# Antibody Fv variants against a FeoA-like domain

The target was the ferrous iron transporter FeoA-like domain-containing protein from Pirellulaceae.

Target sequence: MFPDIPLNMVQPGSVVRISQVVGGQDDVKRMAEMGLQTGTEVEMLQSGSPCIVRVGQSKLCFRQSDVLNILVSTD

Starting Fv, numbered sequentially along each chain: VH: EVTLKESGPALVKPTQTLTLTCTFSGFSLSYSIVDVGWIRQPPGKALEWLANINYRDKKYYNPSLKNRLTISKDTSKNQVVLTMTNMDPVDTATYYCAREYEFAFDVWGQGTMVTVSS VL: DIQMTQSPSSLSASVGDRVTITCLASEDISFLLAWYQQKPGKAPKLLIYAADTLQSGVPSRFSGSGSGTDYTLTISSLQPEDFATYYCQQSYDQKATFGGGTKVEIK

Computed backbone of the complex, before any changes:
Amino acid sequence: MFPDIPLNMVQPGSVVRISQVVGGQDDVKRMAEMGLQTGTEVEMLQSGSPCIVRVGQSKLCFRQSDVLNILVSTD
Amino acid sequence: EVTLKESGPALVKPTQTLTLTCTFSGFSLSYSIVDVGWIRQPPGKALEWLANINYRDKKYYNPSLKNRLTISKDTSKNQVVLTMTNMDPVDTATYYCAREYEFAFDVWGQGTMVTVSS
Amino acid sequence: DIQMTQSPSSLSASVGDRVTITCLASEDISFLLAWYQQKPGKAPKLLIYAADTLQSGVPSRFSGSGSGTDYTLTISSLQPEDFATYYCQQSYDQKATFGGGTKVEIK
């Protein structure tokens, strides 16, 4: 069993599941409005700045500081 | 339905300060985590970005105009305000406000034409 | 600052033609490119974001491609309602730079 890791540590090409969004109420709400909440499956397309993931049919782009608040499970 | 509407004077004299207001309907700036930008277009010319304000109140300005521009948010009125100092006839343009989502402007106001002349 | 070079500045084409418009960024913008359509007297309309993702309600004849510094908008079969000016826009550096526009005229 491996600990959750920040989204920005996920290698491109991997599919992971969001385990937790950490941050203030506004940051958590922003991520949820973008479709990123606990249990959401995401594909890492580009790590770094910007970080790019796929959620369903949509690409979502983040600044690196934003993805430090998102933890994923690699199980 | 989310809509944006620009308001402000249609005519401004050279050297005056322009104040434009973008009013949102269909969501709340206090509760919806979005970024807002201002873009202008002189008649017959290309779009020119002016300024953005993000949901954390961080502000970004066009470097060629940064000394003349101020952007701010008034969440109690559901508005974003742009001021531009020392107006000149070359600043005659249609001014748009737009919502930025995912690094693109997905909802635009109809635009307001501002003419700068004596 | 990132510069966007859009080409051609104008073109004429017939209904049914495949139309290609190109944007070149002065540095790598990592897919953070959008395409807009603007008709005379109207505000721009978002067509494509993140280089290749079609905005809801946009016809499938519009497509985007590219990476790094080179990006392309394609209209696979030009329709009469596609007469408009098209703009690209990058936001990699949060400064939303637009290209110079491409006017598409129907022959």

All structures and binding outcomes here were computed predictions, and none was measured experimentally.

## 1. Light p.Asp52Asn

For light p.Asp52Asn, binding was expected to be far weaker than for the starting design, which remained the reference. Asp52 in CDR-L2 had formed a salt bridge with target Lys59, whereas the variant could not be placed reliably. Asparagine keeps the size but drops the charge, so the charge probably mattered.

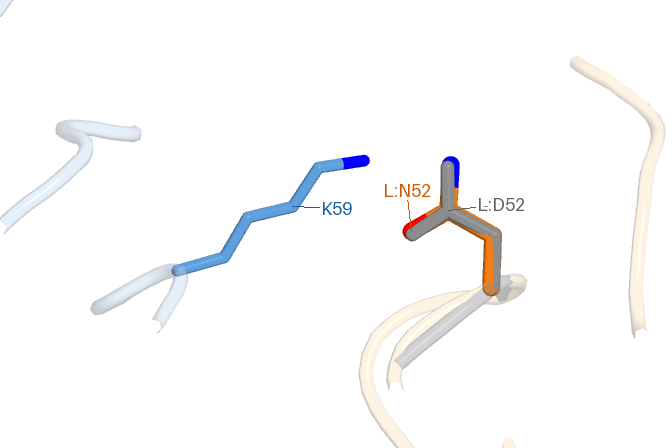
Light p.Asp52Asn overlaid on the reference pose, with the old side chain gray, the new one orange and target Lys59 blue. Here and below, any dashes link polar atoms that lie close in one sampled model; the text follows the consensus of the predictions, so the two can differ.

## 2. Heavy p.Phe103Lys

The heavy p.Phe103Lys mutant was predicted to bind far less tightly than the reference. Phe103 in CDR-H3 had rested against target Cys61 and Arg63, and no convincing complex emerged with lysine. A flexible cation was presumably a poor substitute for a ring beside an arginine.

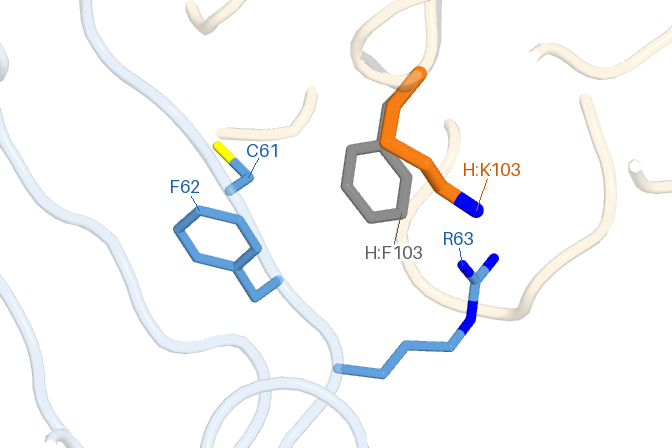
Heavy p.Phe103Lys overlaid on the reference pose, with target Cys61, Phe62 and Arg63.

## 3. Light p.Phe31Asn

For light p.Phe31Asn, the prediction was a loss of affinity. Phe31 in CDR-L1 had leaned on target Ile52. A polar amide may have suited that neighbour poorly, but the variant's pose was too uncertain to tell.

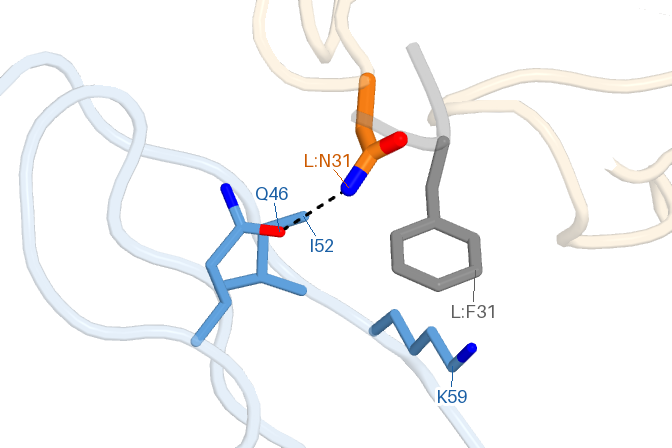
Light p.Phe31Asn with target Gln46, Ile52 and Lys59.

## 4. Heavy p.Glu102Asn

With heavy p.Glu102Asn, binding was expected to be stronger, and this design became the reference. Glu102 in CDR-H3 had lain against target Leu60 and hydrogen-bonded to the backbone of target Cys61. Asparagine kept both contacts and added a bond to the backbone of target Lys59. An amide can donate hydrogen bonds as well as accept them, which likely suited this strand.

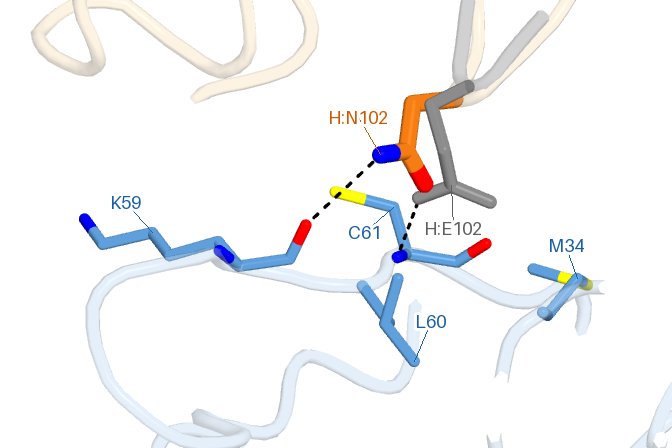
Heavy p.Glu102Asn with target Met34, Lys59, Leu60 and Cys61.

## 5. Light p.Leu32Lys

The light p.Leu32Lys mutant was predicted to hold the target much less firmly than the reference did. Leu32 in CDR-L1 had covered target Pro50 and Cys61, while lysine gave no dependable pose. Burying a charge against this nonpolar patch was probably costly.

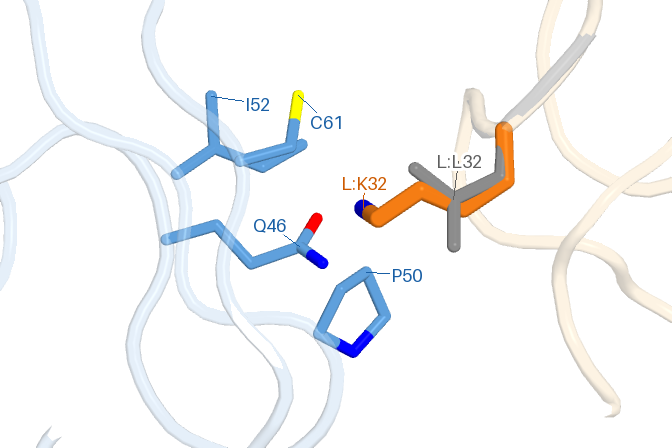
Light p.Leu32Lys overlaid on the reference pose, with target Gln46, Pro50, Ile52 and Cys61.

## 6. Heavy p.Arg56Tyr

Heavy p.Arg56Tyr brought a large predicted loss of affinity. Arg56 in CDR-H2 had made salt bridges with target Asp27 and Asp66. The variant's placement was uncertain, plausibly because a neutral tyrosine could not balance the acidic pair.

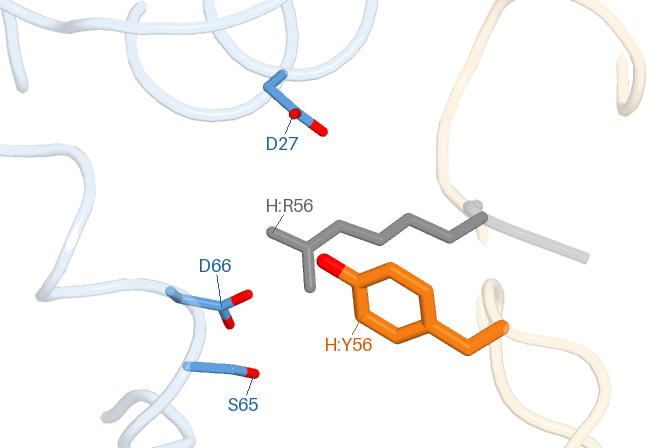
Heavy p.Arg56Tyr with target Asp27, Ser65 and Asp66.

## 7. Heavy p.Ile33Thr

For heavy p.Ile33Thr, stronger binding was expected, and the edit joined heavy Asn102 in the reference. Ile33 in CDR-H1 had packed against target Lys29 and Arg30, with a backbone hydrogen bond to the latter. Threonine kept the packing, hydrogen-bonded to target Arg30 and Glu33, and made a backbone bond to Glu33. Its branched shape and hydroxyl seemed well matched to this charged helix. Elsewhere, light Tyr92 gained a backbone bond to target Arg63.

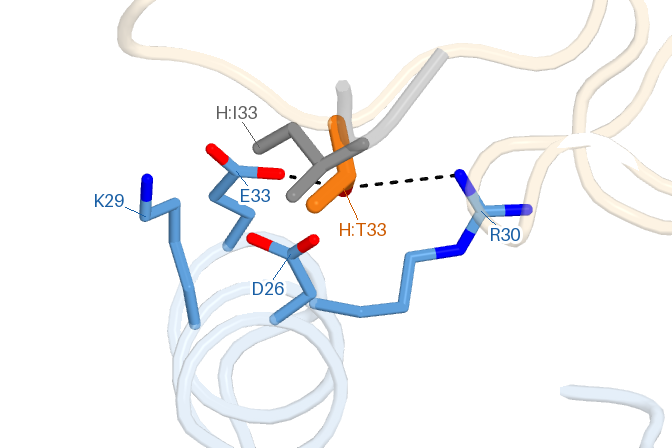
Heavy p.Ile33Thr with target Asp26, Lys29, Arg30 and Glu33.

## 8. Heavy p.Tyr55Asn

The heavy p.Tyr55Asn mutant was modelled as binding far more weakly than the reference. Tyr55 in CDR-H2 had spanned target Asp26, Asp27 and Arg30 and hydrogen-bonded to Asp27. Asparagine only grazed the last two, apparently too small to replace the ring. Heavy Tyr31 now met target Lys29, but heavy Thr33 lost its packing there and its backbone bond to target Glu33.

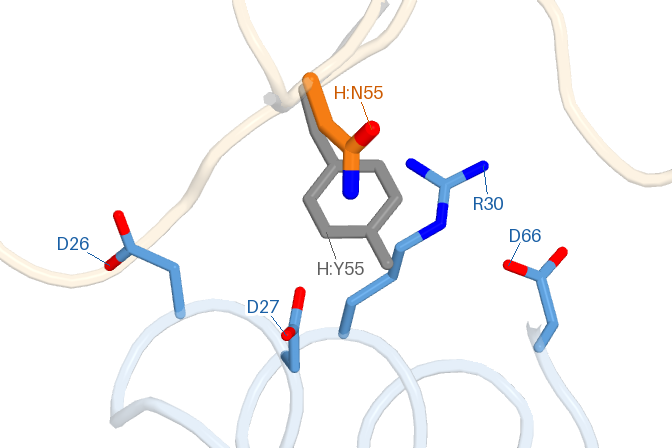
Heavy p.Tyr55Asn with target Asp26, Asp27, Arg30 and Asp66.

## 9. Heavy p.Arg56Tyr and light p.Thr53Glu

Combining heavy p.Arg56Tyr with light p.Thr53Glu gave a steep fall in computed affinity. Tyr56 traded both salt bridges for packing and a hydrogen bond with target Asp27. Heavy Tyr55 lost its hold on that aspartate, and heavy Tyr101 came away from target Met34. In CDR-L2, Glu53 formed a salt bridge with target Lys59, which threonine had scarcely reached, but this apparently could not offset the heavy-chain losses.

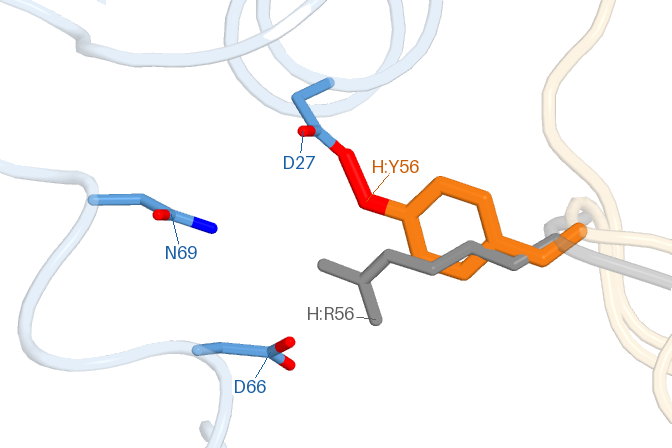
Heavy p.Arg56Tyr with target Asp27, Asp66 and Asn69.

## 10. Heavy p.Val34Trp and p.Asn102Tyr

With heavy p.Val34Trp and p.Asn102Tyr together, binding was expected to be far weaker than the reference's. Position 34 in CDR-H1 only skimmed the target helix with either side chain. Tyr102 still lay against target Leu60, but exchanged the backbone bonds at target Lys59 and Cys61 for packing against target Met34 and a bond to its backbone. Losing the strand bonds was a plausible cause, though the bulky tryptophan could also have contributed.

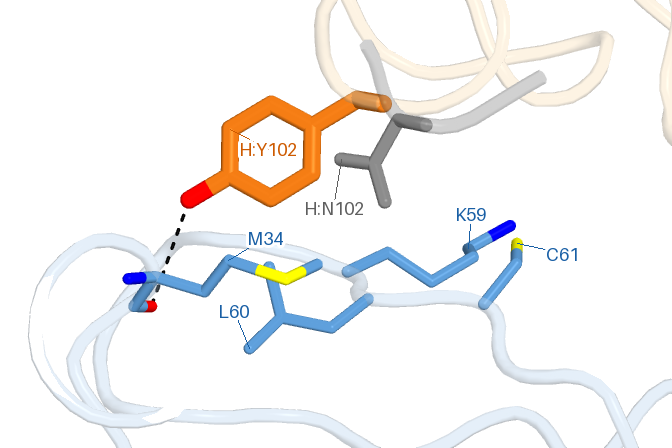
Heavy p.Asn102Tyr with target Met34, Lys59, Leu60 and Cys61.

## 11. Heavy p.Phe103Trp and light p.Phe31His

The mutant carrying heavy p.Phe103Trp and light p.Phe31His was predicted to bind less tightly than the reference. Trp103 kept contact with target Cys61 and Arg63 but lost target Phe62. Light Phe31 had by now settled against target Gln46, which histidine hardly reached. Both sites lost packing, so neither edit could be singled out.

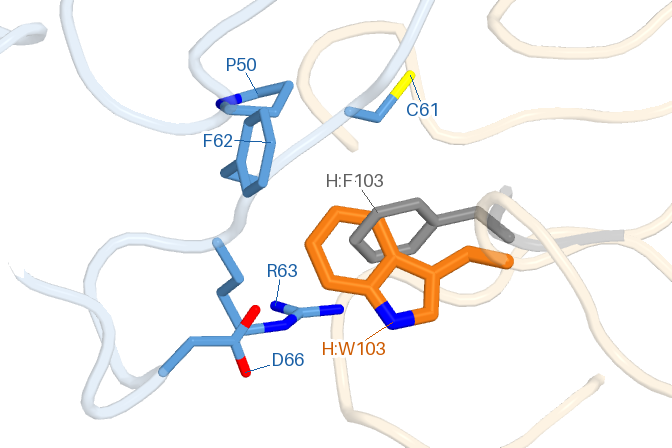
Heavy p.Phe103Trp with target Pro50, Cys61, Phe62, Arg63 and Asp66.

## 12. Light p.Thr53Gln

Light p.Thr53Gln left predicted affinity about the same and was not kept. Threonine had only brushed target Lys59, whereas the longer glutamine hydrogen-bonded to it and reached target Ile52. Packing shifted around CDR-L1 and heavy Asn102, and heavy Arg56 lost its salt bridge with target Asp66. The gains and losses may have cancelled.

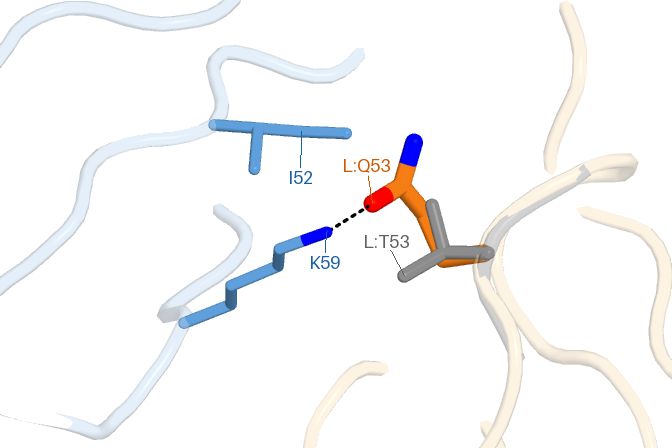
Light p.Thr53Gln with target Ile52 and Lys59, the reference overlaid on the new pose.

## 13. Light p.Phe31Gly

For light p.Phe31Gly, binding was expected to be on par with the reference, which was retained. Glycine gave up the ring's contact with target Gln46 and made no lasting one of its own. Light Ala50 met target Lys59, while light Ser30 left target Pro50. The ring thus seemed dispensable here, and the earlier asparagine result may have reflected the amide itself or the different reference.

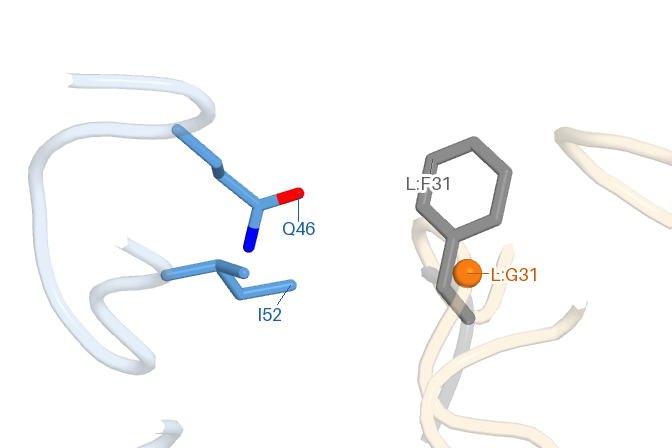
Light p.Phe31Gly with target Gln46 and Ile52.

## 14. Heavy p.Tyr31Phe and p.Tyr55Phe

The heavy p.Tyr31Phe and p.Tyr55Phe double mutant was predicted to bind much as the reference did, and was not carried forward. Position 31 in CDR-H1 stayed at the fringe of target Lys29 and Glu33. Phe55 lost the packing and hydrogen bond with target Asp27 but still covered target Asp26 and Arg30, suggesting that the ring mattered more than the hydroxyl.

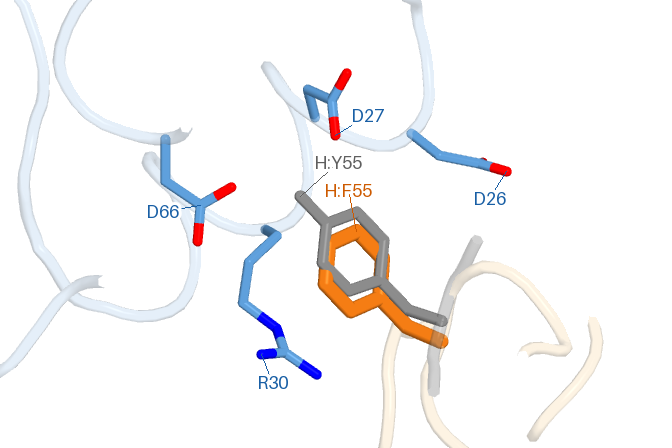
Heavy p.Tyr55Phe with target Asp26, Asp27, Arg30 and Asp66.

## 15. Heavy p.Tyr31His and light p.Tyr49Val

Heavy p.Tyr31His with light p.Tyr49Val gave a predicted gain of affinity, and both entered the reference. His31, like the tyrosine, only grazed target Lys29 and Glu33. In the light framework, Tyr49 had brushed target Ser58 and Lys59, and valine made no consistent contact. The contacts did not explain the gain, and neither edit was tested alone.

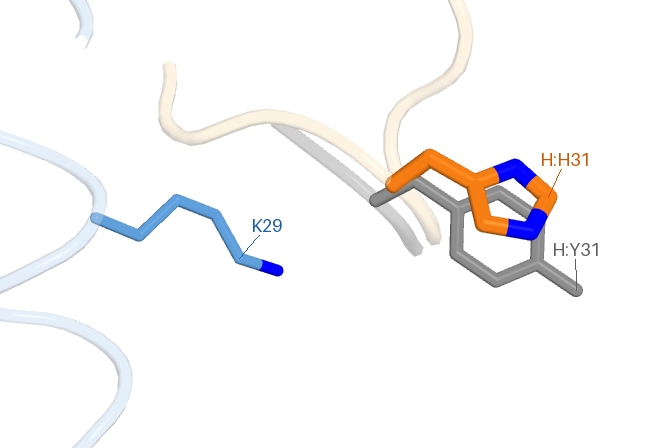
Heavy p.Tyr31His with target Lys29.

## 16. Heavy p.Tyr55Trp and p.Asn102Asp

For heavy p.Tyr55Trp with p.Asn102Asp, binding was expected to be far weaker than the reference's. Trp55 still lay against target Asp27 and Arg30, but lost target Asp26 and the hydrogen bond to Asp27. Asp102 kept the contacts with target Leu60 and Cys61 but lost the bond to the target Lys59 backbone, as might be expected without an amide donor. Heavy His31 gained a backbone bond to target Lys29, while heavy Thr33, light Ser30 and light Tyr92 lost bonds to target Arg30, Gln46 and Arg63, respectively. Either edit, or both, could have been responsible.

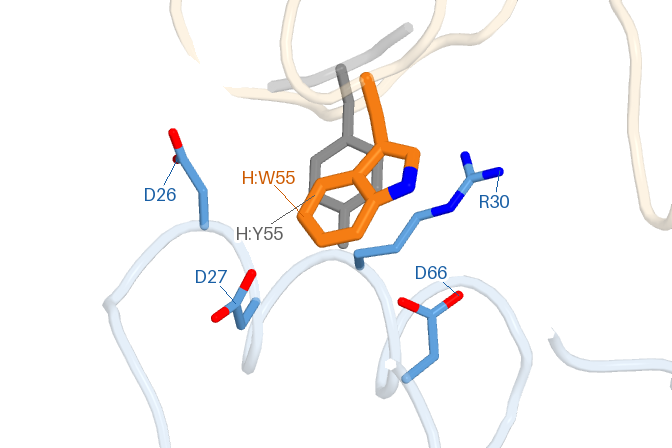
Heavy p.Tyr55Trp with target Asp26, Asp27, Arg30 and Asp66.

## The final design and the target's preferences

The best was design 15, carrying heavy p.Tyr31His, p.Ile33Thr and p.Glu102Asn with light p.Tyr49Val. It was predicted to bind far better than the start, with moderate confidence in the modelled interface.

Final sequence: VH: EVTLKESGPALVKPTQTLTLTCTFSGFSLSHSTVDVGWIRQPPGKALEWLANINYRDKKYYNPSLKNRLTISKDTSKNQVVLTMTNMDPVDTATYYCAREYNFAFDVWGQGTMVTVSS VL: DIQMTQSPSSLSASVGDRVTITCLASEDISFLLAWYQQKPGKAPKLLIVAADTLQSGVPSRFSGSGSGTDYTLTISSLQPEDFATYYCQQSYDQKATFGGGTKVEIK

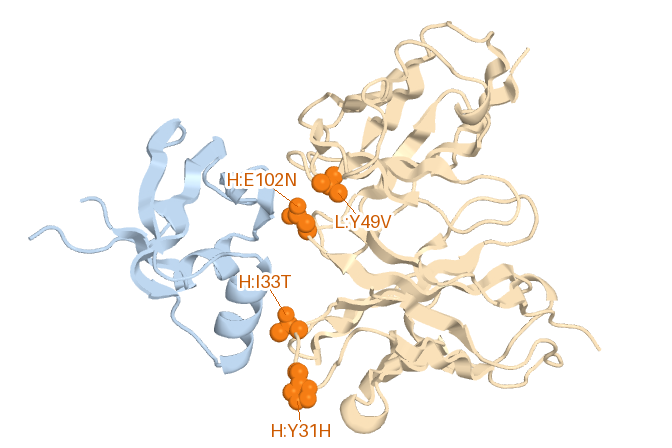
The final complex, with the target pale blue, the binder pale orange and side chains that differ from the start as orange spheres.

On the target's charged helical face, the predictions favored a small hydroxyl-bearing threonine at heavy 33, a tyrosine or phenylalanine ring at heavy 55, and arginine at heavy 56 to pair with target Asp27 and Asp66. Heavy Asp35 and Tyr101 also engaged target Arg30 and Met34, respectively, but were never varied.

Along the target strand and nearby loops, they favored a short neutral amide at heavy 102 for backbone hydrogen bonds, phenylalanine at heavy 103, nonpolar leucine at light 32, and an acid at light 52 facing target Lys59. Light 31 tolerated glycine, though asparagine fared worse, and extra contacts from light 53 brought no evident benefit. The predictions argued against neutralizing light Asp52 or heavy Arg56, replacing the heavy 55 ring with a small polar group, or putting lysine at light 32 or heavy 103.